Mutating an antibody Fv against ribosomal protein bS6

The target was small ribosomal subunit protein bS6 from Oscillospiraceae: MAKINENYEAMVIFSQKLDEEGVNALTTKFDDMIKANAENVELNVWGKRKLAYAINYETEGTYVLWSFNSKTEFPAELERVLGITDGVIRFLVTTK

The starting Fv, with heavy (H:) and light (L:) chains each numbered sequentially and target residues left unprefixed, was: VH: EVQLVESGGGLVQPGGSLRLSCAASGFTFSDYQMHWVRQAPGKGLEWVAGIEVEPDFKYYADSVKGRFTISADTSKNTAYLQMNSLRAEDTAVYYCARPDLDDGEQKAYWGQGTLVTVSS VL: DIQMTQSPSSLSASVGDRVTITCRASQFVDNELLAWYQQKPGKAPKLLIYGASNLASGVPSRFSGSGSGTDFTLTISSLQPEDFATYYCQQAELLSWTFGQGTKVEIK

Folding the sequences together gives this model.
Amino acid sequence: MAKINENYEAMVIFSQKLDEEGVNALTTKFDDMIKANAENVELNVWGKRKLAYAINYETEGTYVLWSFNSKTEFPAELERVLGITDGVIRFLVTTK
Amino acid sequence: EVQLVESGGGLVQPGGSLRLSCAASGFTFSDYQMHWVRQAPGKGLEWVAGIEVEPDFKYYADSVKGRFTISADTSKNTAYLQMNSLRAEDTAVYYCARPDLDDGEQKAYWGQGTLVTVSS
Amino acid sequence: DIQMTQSPSSLSASVGDRVTITCRASQFVDNELLAWYQQKPGKAPKLLIYGASNLASGVPSRFSGSGSGTDFTLTISSLQPEDFATYYCQQAELLSWTFGQGTKVEIK
């Protein structure tokens, strides 16, 4: 029987062009989404950091991390929404 | 001067374990990504794993997920690759590498590599 | 996963020849995340080109990179004896790298 739930970790990087309110709005958006679809949600706002690679001429980003337990179908939906959200420049969702 | 030095390679039997180390110097270890890339004899480069040292976020190639663990110890400026349940196809030279943006210019630093041989 | 397919897998050339190596990605790759490496036997890879077209520090100007989207090209305008090596394209995600299978450039 395939696993129904799994532990995940998401690293999301927001554009350096966002001000504090913009970062908070996006953080709240995804925090609400994850909490609606997952258990044991932990949020860690790590903050502004240098990127290893320039992305669309940006050299820094705001790193925000989530860990959570969800159905195995949820990460694909999270990735889809991350991928179409202005202000999200990179993301990675993986099993823990 | 940025330096990366791998160690811990050797001969191991299938099903065995080995831990590789990548000692780093010349930069603030916690600010960077660290990666392991391997190369089987006569073959091309294969990415194995990466870590964002802080906030300690890890990612793996499918071929090693569940068997290998990447980690970092910022107090020792060292990244590790714990390799368990080793197979013959894991035989390779293992490099550690660090990507970098420096004054808008991408640089890449690589160690010299350490050989892992998995053989009966 | 983004697959990177290089062409050709090997080639033979003479000093002075113009050499072209291509790399095709299975999906769109941001130019900023595309690199080319050179590797000689027994040595670690050396960065040649970053951001698809930017020459890395200390790399001779006979090397150039071009392309965008899914198709990228490394060109050596006039091959030198020290250029006989294996070349790899690489895409770099946040923590997820993919290399092409390599192109070996040999003396004719």

Every structure and binding outcome here came from prediction, and nothing was measured.

1. L:p.Leu94Gly, in CDR-L3, was predicted to impair binding severely. The leucine had rested against Met11, Ile13 and Arg90 on the target's strands, and with glycine the complex could not be modelled reliably. Removing the side chain probably uncovered a largely hydrophobic patch and loosened the loop.

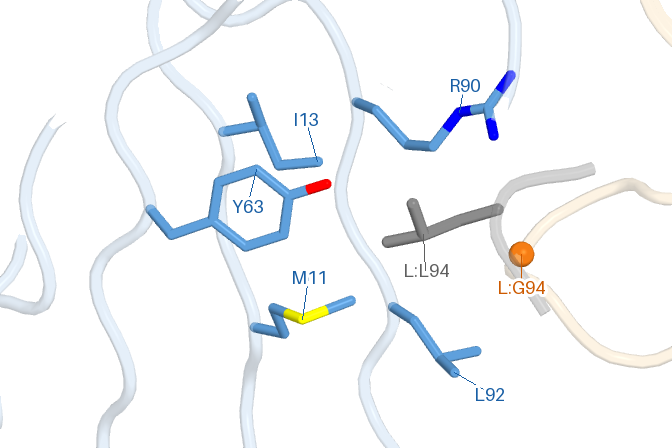
L:p.Leu94Gly is shown with Met11, Ile13 and Arg90, with the old side chain gray, the new one orange and target residues blue. Dashes in these pictures mark polar contacts in a single prediction; some don't hold up in repeat predictions, and the text doesn't count them.

2. H:p.Pro55Tyr, in CDR-H2, came out far behind the incumbent in the prediction. Proline had sat against Trp46 and Leu65, whereas the variant found no convincing placement. A long, rigid phenol may have been too much for that space.

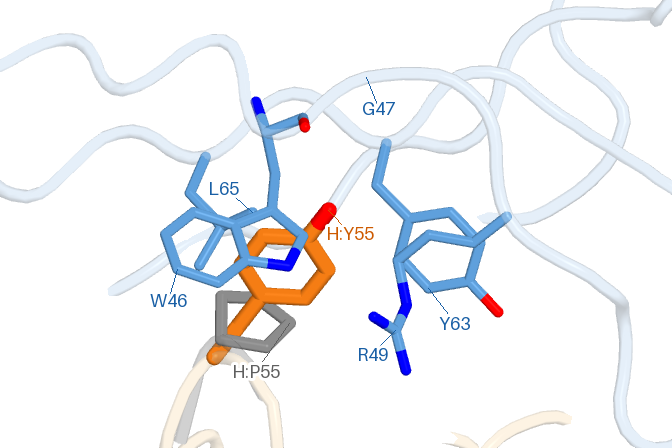
H:p.Pro55Tyr is overlaid on the earlier design's pose, beside Trp46, Arg49 and Leu65.

3. H:p.Leu101Asp, in CDR-H3, underperformed badly in silico. Leucine had lain against Tyr53, Ala54 and Thr59 in a target loop, while its backbone hydrogen-bonded to Lys50. No dependable pose remained, plausibly because a carboxylate is costly to bury where a hydrocarbon fitted.

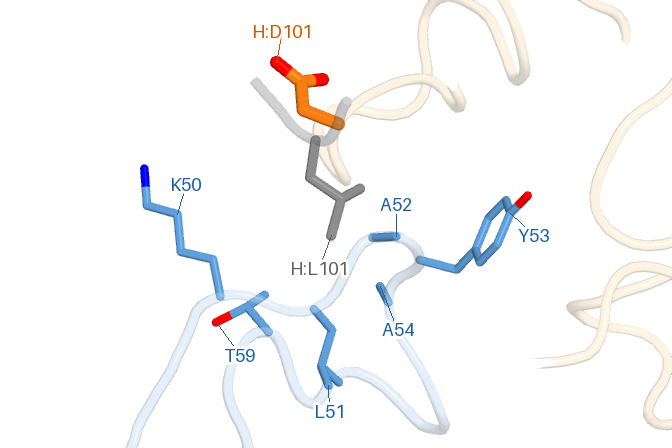
H:p.Leu101Asp is shown with Lys50, Tyr53, Ala54 and Thr59.

4. With H:p.Pro55Asn, predicted binding fell steeply, and the binding mode was again uncertain. Asparagine is much smaller than tyrosine, so bulk alone could not explain both results. Trp46 and Leu65 seemed to prefer a nonpolar neighbor to an amide.

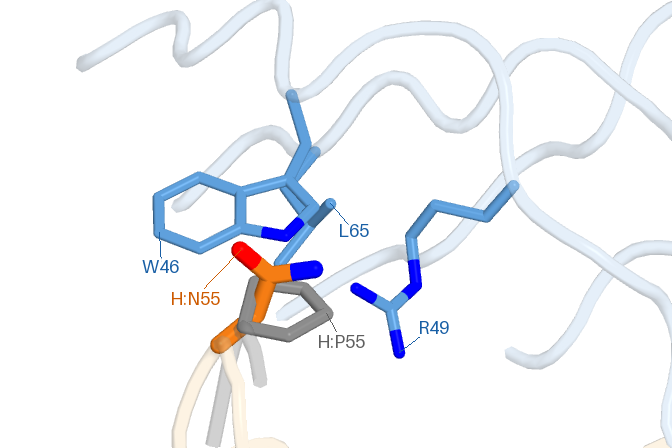
H:p.Pro55Asn is superimposed on the earlier pose, near Trp46, Arg49 and Leu65.

5. L:p.Leu94Asp finished far behind in the prediction. The leucine's contacts with Met11, Ile13 and Arg90 gave way to an unresolved arrangement. Although aspartate could in principle pair with Arg90, this result and the glycine one suggested that the position needed hydrophobic bulk.

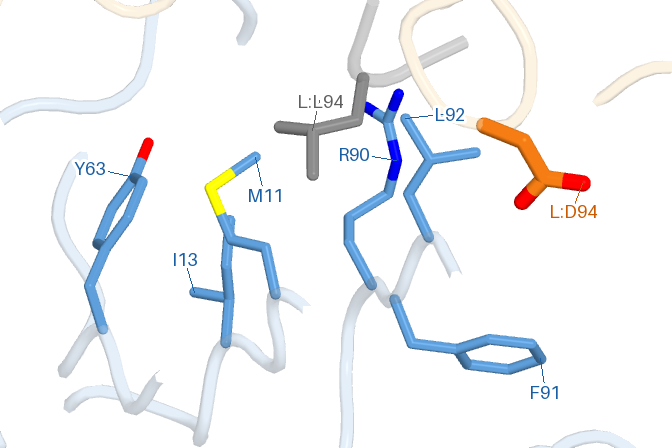
L:p.Leu94Asp is laid over the earlier pose, with Met11, Ile13 and Arg90.

6. H:p.Leu101Phe was predicted to impair binding. Phenylalanine kept the backbone bond to Lys50 and the contacts with Ala54 and Thr59, and added a main-chain hydrogen bond with Ala52, but it lost Tyr53. Elsewhere, H:Pro99 left Ala52, and L:Leu94 left Met11 and Ile13. The ring was tolerated better than aspartate, but apparently shifted the Fv at the expense of other packing.

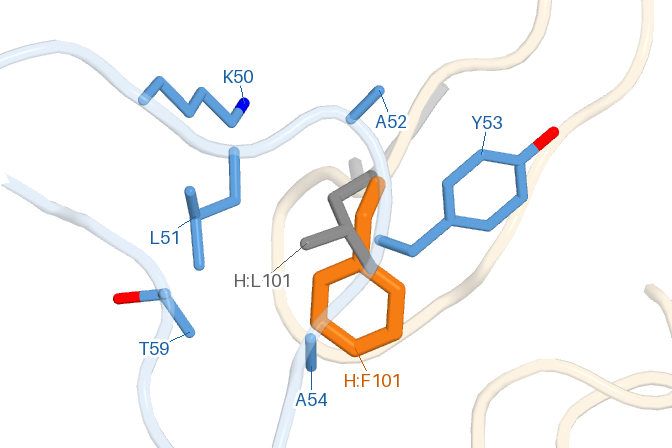
H:p.Leu101Phe is shown with Lys50, Ala52, Tyr53, Ala54 and Thr59.

7. H:p.Phe57Leu, in CDR-H2, underperformed by a wide margin in silico. The ring had spread across Glu9, Ala10, Met11, Leu65, Leu92 and Thr94, and the leucine variant could not be placed with any certainty. Hydrophobicity alone was seemingly insufficient, as a broad, flat face covers a sheet better than a smaller, branched group.

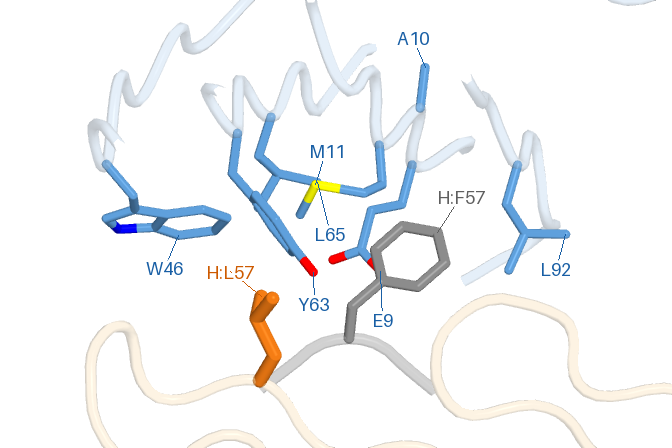
H:p.Phe57Leu is shown with Glu9, Ala10, Met11, Leu65 and Leu92.

8. L:p.Leu95Tyr, in CDR-L3, was predicted to impair binding heavily. Leucine had only grazed Met11 and Leu92, yet tyrosine left no trustworthy model of the complex. Such faint contacts did not explain so large a loss, though the ring may have crowded the loop.

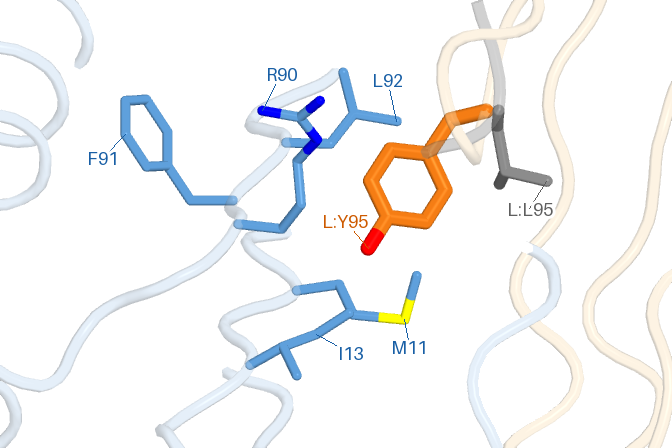
L:p.Leu95Tyr is shown with Met11, Ile13 and Leu92.

9. L:p.Ala92Pro, in CDR-L3, came out ahead in the prediction and was carried forward in the new incumbent. Proline touched Tyr53 as alanine had, and L:Trp97, already hydrogen-bonded to that tyrosine, now also packed against it. Proline restricts the backbone and may have steadied the loop around Tyr53.

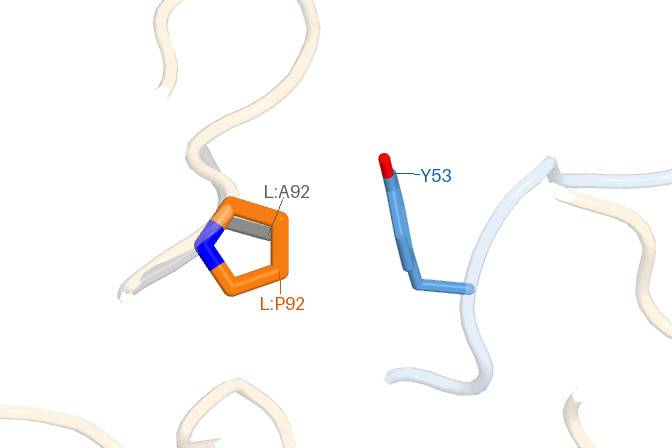
L:p.Ala92Pro is shown beside Tyr53.

10. L:p.Leu95Tyr, now combined with L:Pro92, underperformed the incumbent in silico. In this background leucine made proper contact with Met11 and Leu92, and so did tyrosine. However, neighboring L:Leu94 lost Met11 and Ile13, and H:Asp31 lost a backbone hydrogen bond to Arg49. The larger residue seemed to fit only by displacing its neighbor.

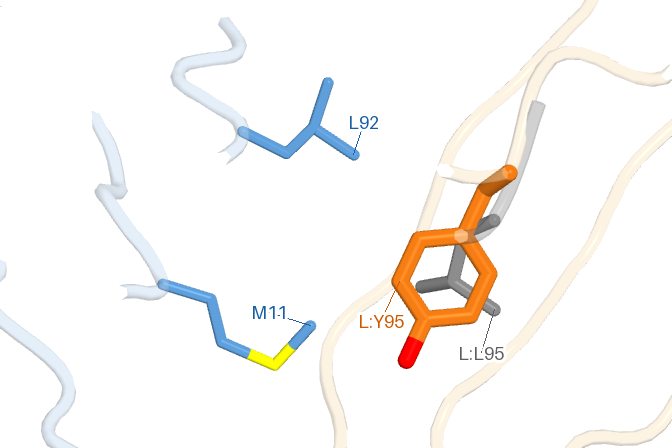
L:p.Leu95Tyr is shown with Met11 and Leu92.

11. For H:p.Phe57His, the prediction was a severe loss of binding. Phenylalanine had covered Glu9, Ala10, Met11, Leu92 and Thr94, while histidine yielded no credible pose. Imidazole is flat but smaller and more polar, so together with the leucine result this suggested a need for both ring area and hydrophobicity.

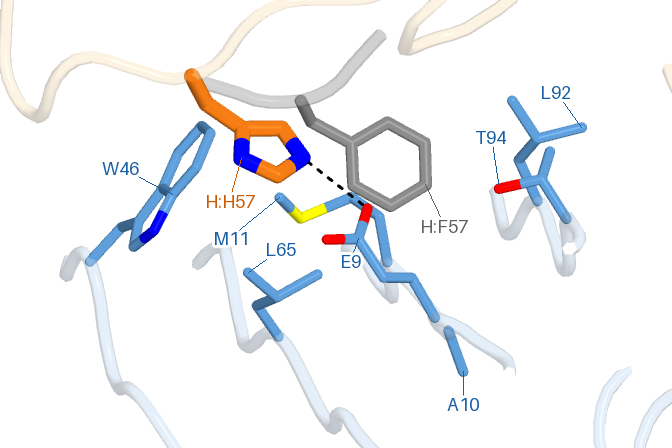
H:p.Phe57His is shown with Glu9, Ala10, Met11, Leu92 and Thr94.

12. H:p.Leu101Lys fell far behind the incumbent in the prediction. Leucine had bonded to Lys50 through its backbone and nestled among Leu51, Tyr53, Ala54 and Thr59, but lysine merely brushed Leu51 and Ala52. The H:Asp100 salt bridge to Lys50 also went, as did the H:Glu52 contact with Met11 and the H:Asp31 bond to Arg49. Charge of either sign appeared unwelcome here.

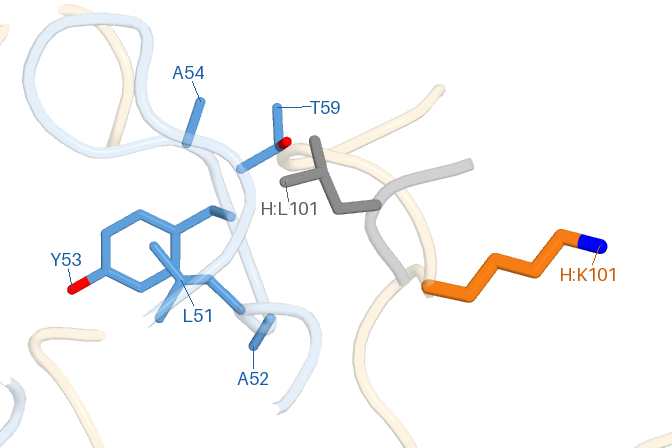
H:p.Leu101Lys is shown with Leu51, Ala52, Tyr53, Ala54 and Thr59.

13. L:p.Glu32Phe, in CDR-L1, was predicted to impair binding. Glutamate had leaned on Ile55 and Asn56 and hydrogen-bonded to the backbone of Asn56 and Tyr57. Phenylalanine only skimmed Ala54, and H:Gln106 lost its bond to the Ala52 backbone. A bulky nonpolar ring may have been a poor match for this polar loop edge.

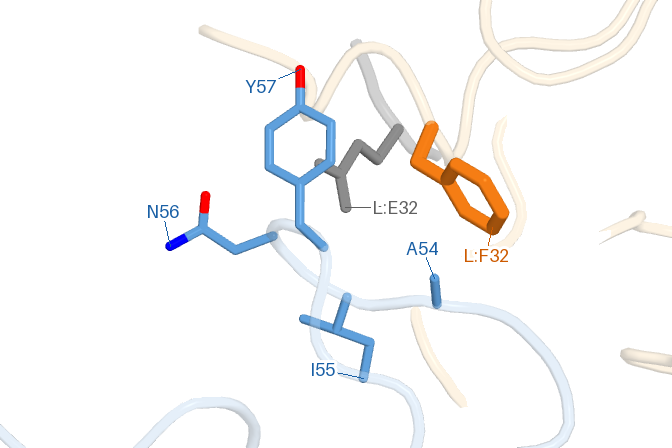
L:p.Glu32Phe is shown with Ala54, Ile55, Asn56 and Tyr57.

14. L:p.Glu93Ile, in CDR-L3, underperformed markedly in silico. Glutamate had formed a salt bridge with Arg90, whereas isoleucine made only glancing contact with Arg90 and Tyr53. The likely cost was losing the charge pair with almost no packing in return.

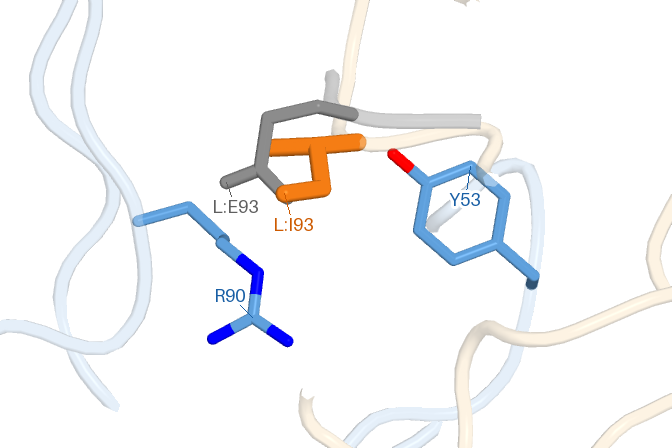
L:p.Glu93Ile is shown with Tyr53 and Arg90.

15. L:p.Glu32Asp came out about level in the prediction, and the incumbent stayed. The shorter acid made no persistent target contact, giving up those with Ile55, Asn56 and Tyr57. These therefore seemed dispensable, and phenylalanine's penalty more likely arose from its bulk or nonpolar character than from their loss.

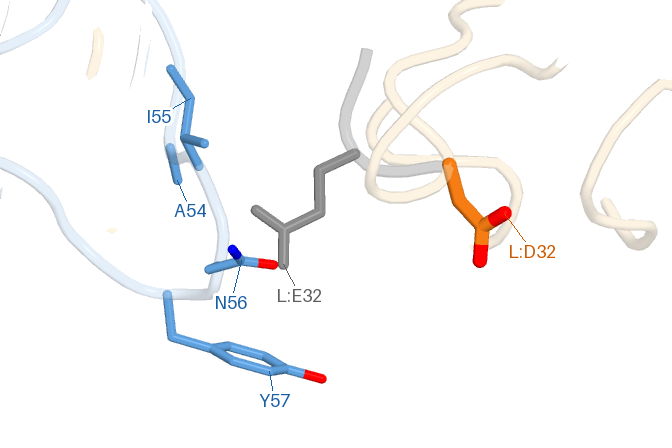
L:p.Glu32Asp is shown with Ile55, Asn56 and Tyr57.

16. L:p.Trp97Ile, in CDR-L3, was predicted to impair binding drastically. Tryptophan had both hydrogen-bonded to Tyr53 and packed against it, and the variant had no well-defined pose. Isoleucine offers neither a side-chain donor nor an aromatic face, and which mattered more was unclear.

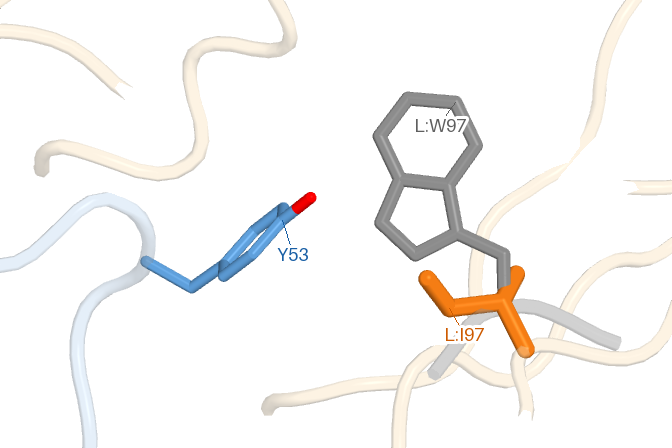
L:p.Trp97Ile is overlaid on the earlier pose, next to Tyr53.

17. H:p.Pro55Ile outperformed the incumbent by a wide margin in silico and replaced it. Isoleucine kept proline's contact with Trp46 and exchanged Leu65 for Tyr63. Next door, H:Glu54 traded its backbone hydrogen bond to Arg49 for a salt bridge, and L:Glu93 gained packing against Arg90. The H:Asp31 bond to Arg49 and the L:Leu95 contact with Met11 were lost. Since tyrosine and asparagine had also removed the proline, the gain probably owed something to a medium-sized aliphatic group fitting against the target's aromatics.

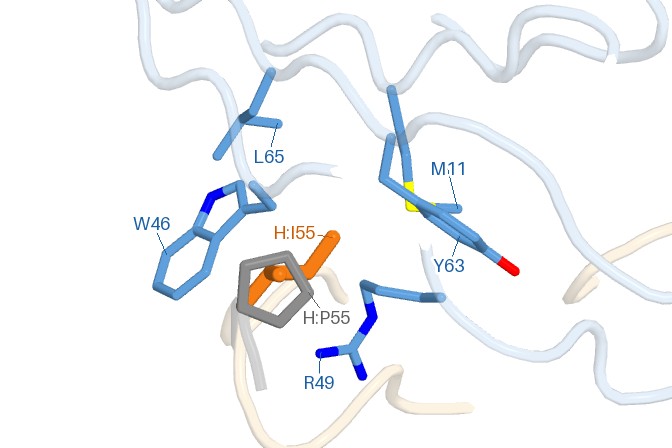
H:p.Pro55Ile is shown with Trp46, Arg49, Tyr63 and Leu65.

The best design overall carried L:p.Ala92Pro and H:p.Pro55Ile. It came out far ahead of the start in the prediction, with a confidently modelled interface: VH: EVQLVESGGGLVQPGGSLRLSCAASGFTFSDYQMHWVRQAPGKGLEWVAGIEVEIDFKYYADSVKGRFTISADTSKNTAYLQMNSLRAEDTAVYYCARPDLDDGEQKAYWGQGTLVTVSS VL: DIQMTQSPSSLSASVGDRVTITCRASQFVDNELLAWYQQKPGKAPKLLIYGASNLASGVPSRFSGSGSGTDFTLTISSLQPEDFATYYCQQPELLSWTFGQGTKVEIK

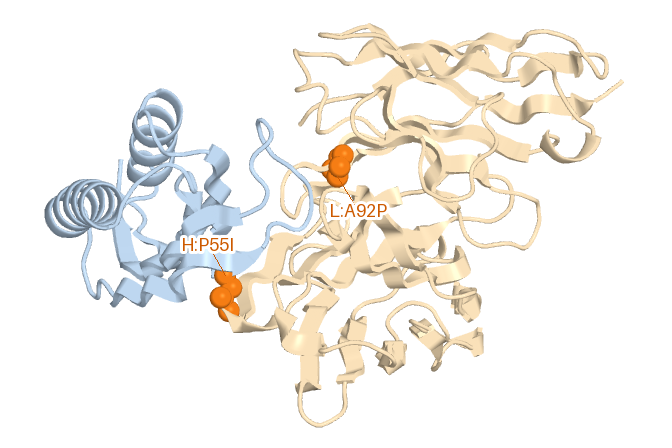
The whole final complex has the target in pale blue, the Fv in pale orange and the mutated side chains as orange spheres.

Against this target, the predictions favored well-fitted nonpolar side chains over the strands: phenylalanine at H:57 across Met11, Leu92 and Thr94, leucine at L:94 against Met11 and Ile13, and isoleucine at H:55 against Trp46 and Tyr63. Around the Tyr53 loop they favored leucine at H:101, proline at L:92 and tryptophan at L:97, although that tryptophan was not among the final model's contacts.

Acidic residues complemented the target's basic ones. L:Glu93 with Arg90 had the support of a direct mutation, while H:Glu52 and H:Glu54 with Arg49, H:Asp100 with Lys50, and L:Asp30 with Arg90 were modelled but never varied. At L:32, either acid served.

The predictions disfavored charge at H:101, aspartate or glycine at L:94, asparagine at H:55, smaller side chains at H:57 and L:97, and isoleucine in place of the acid at L:93. They also disfavored adding aromatic bulk at H:55, H:101, L:32 or L:95.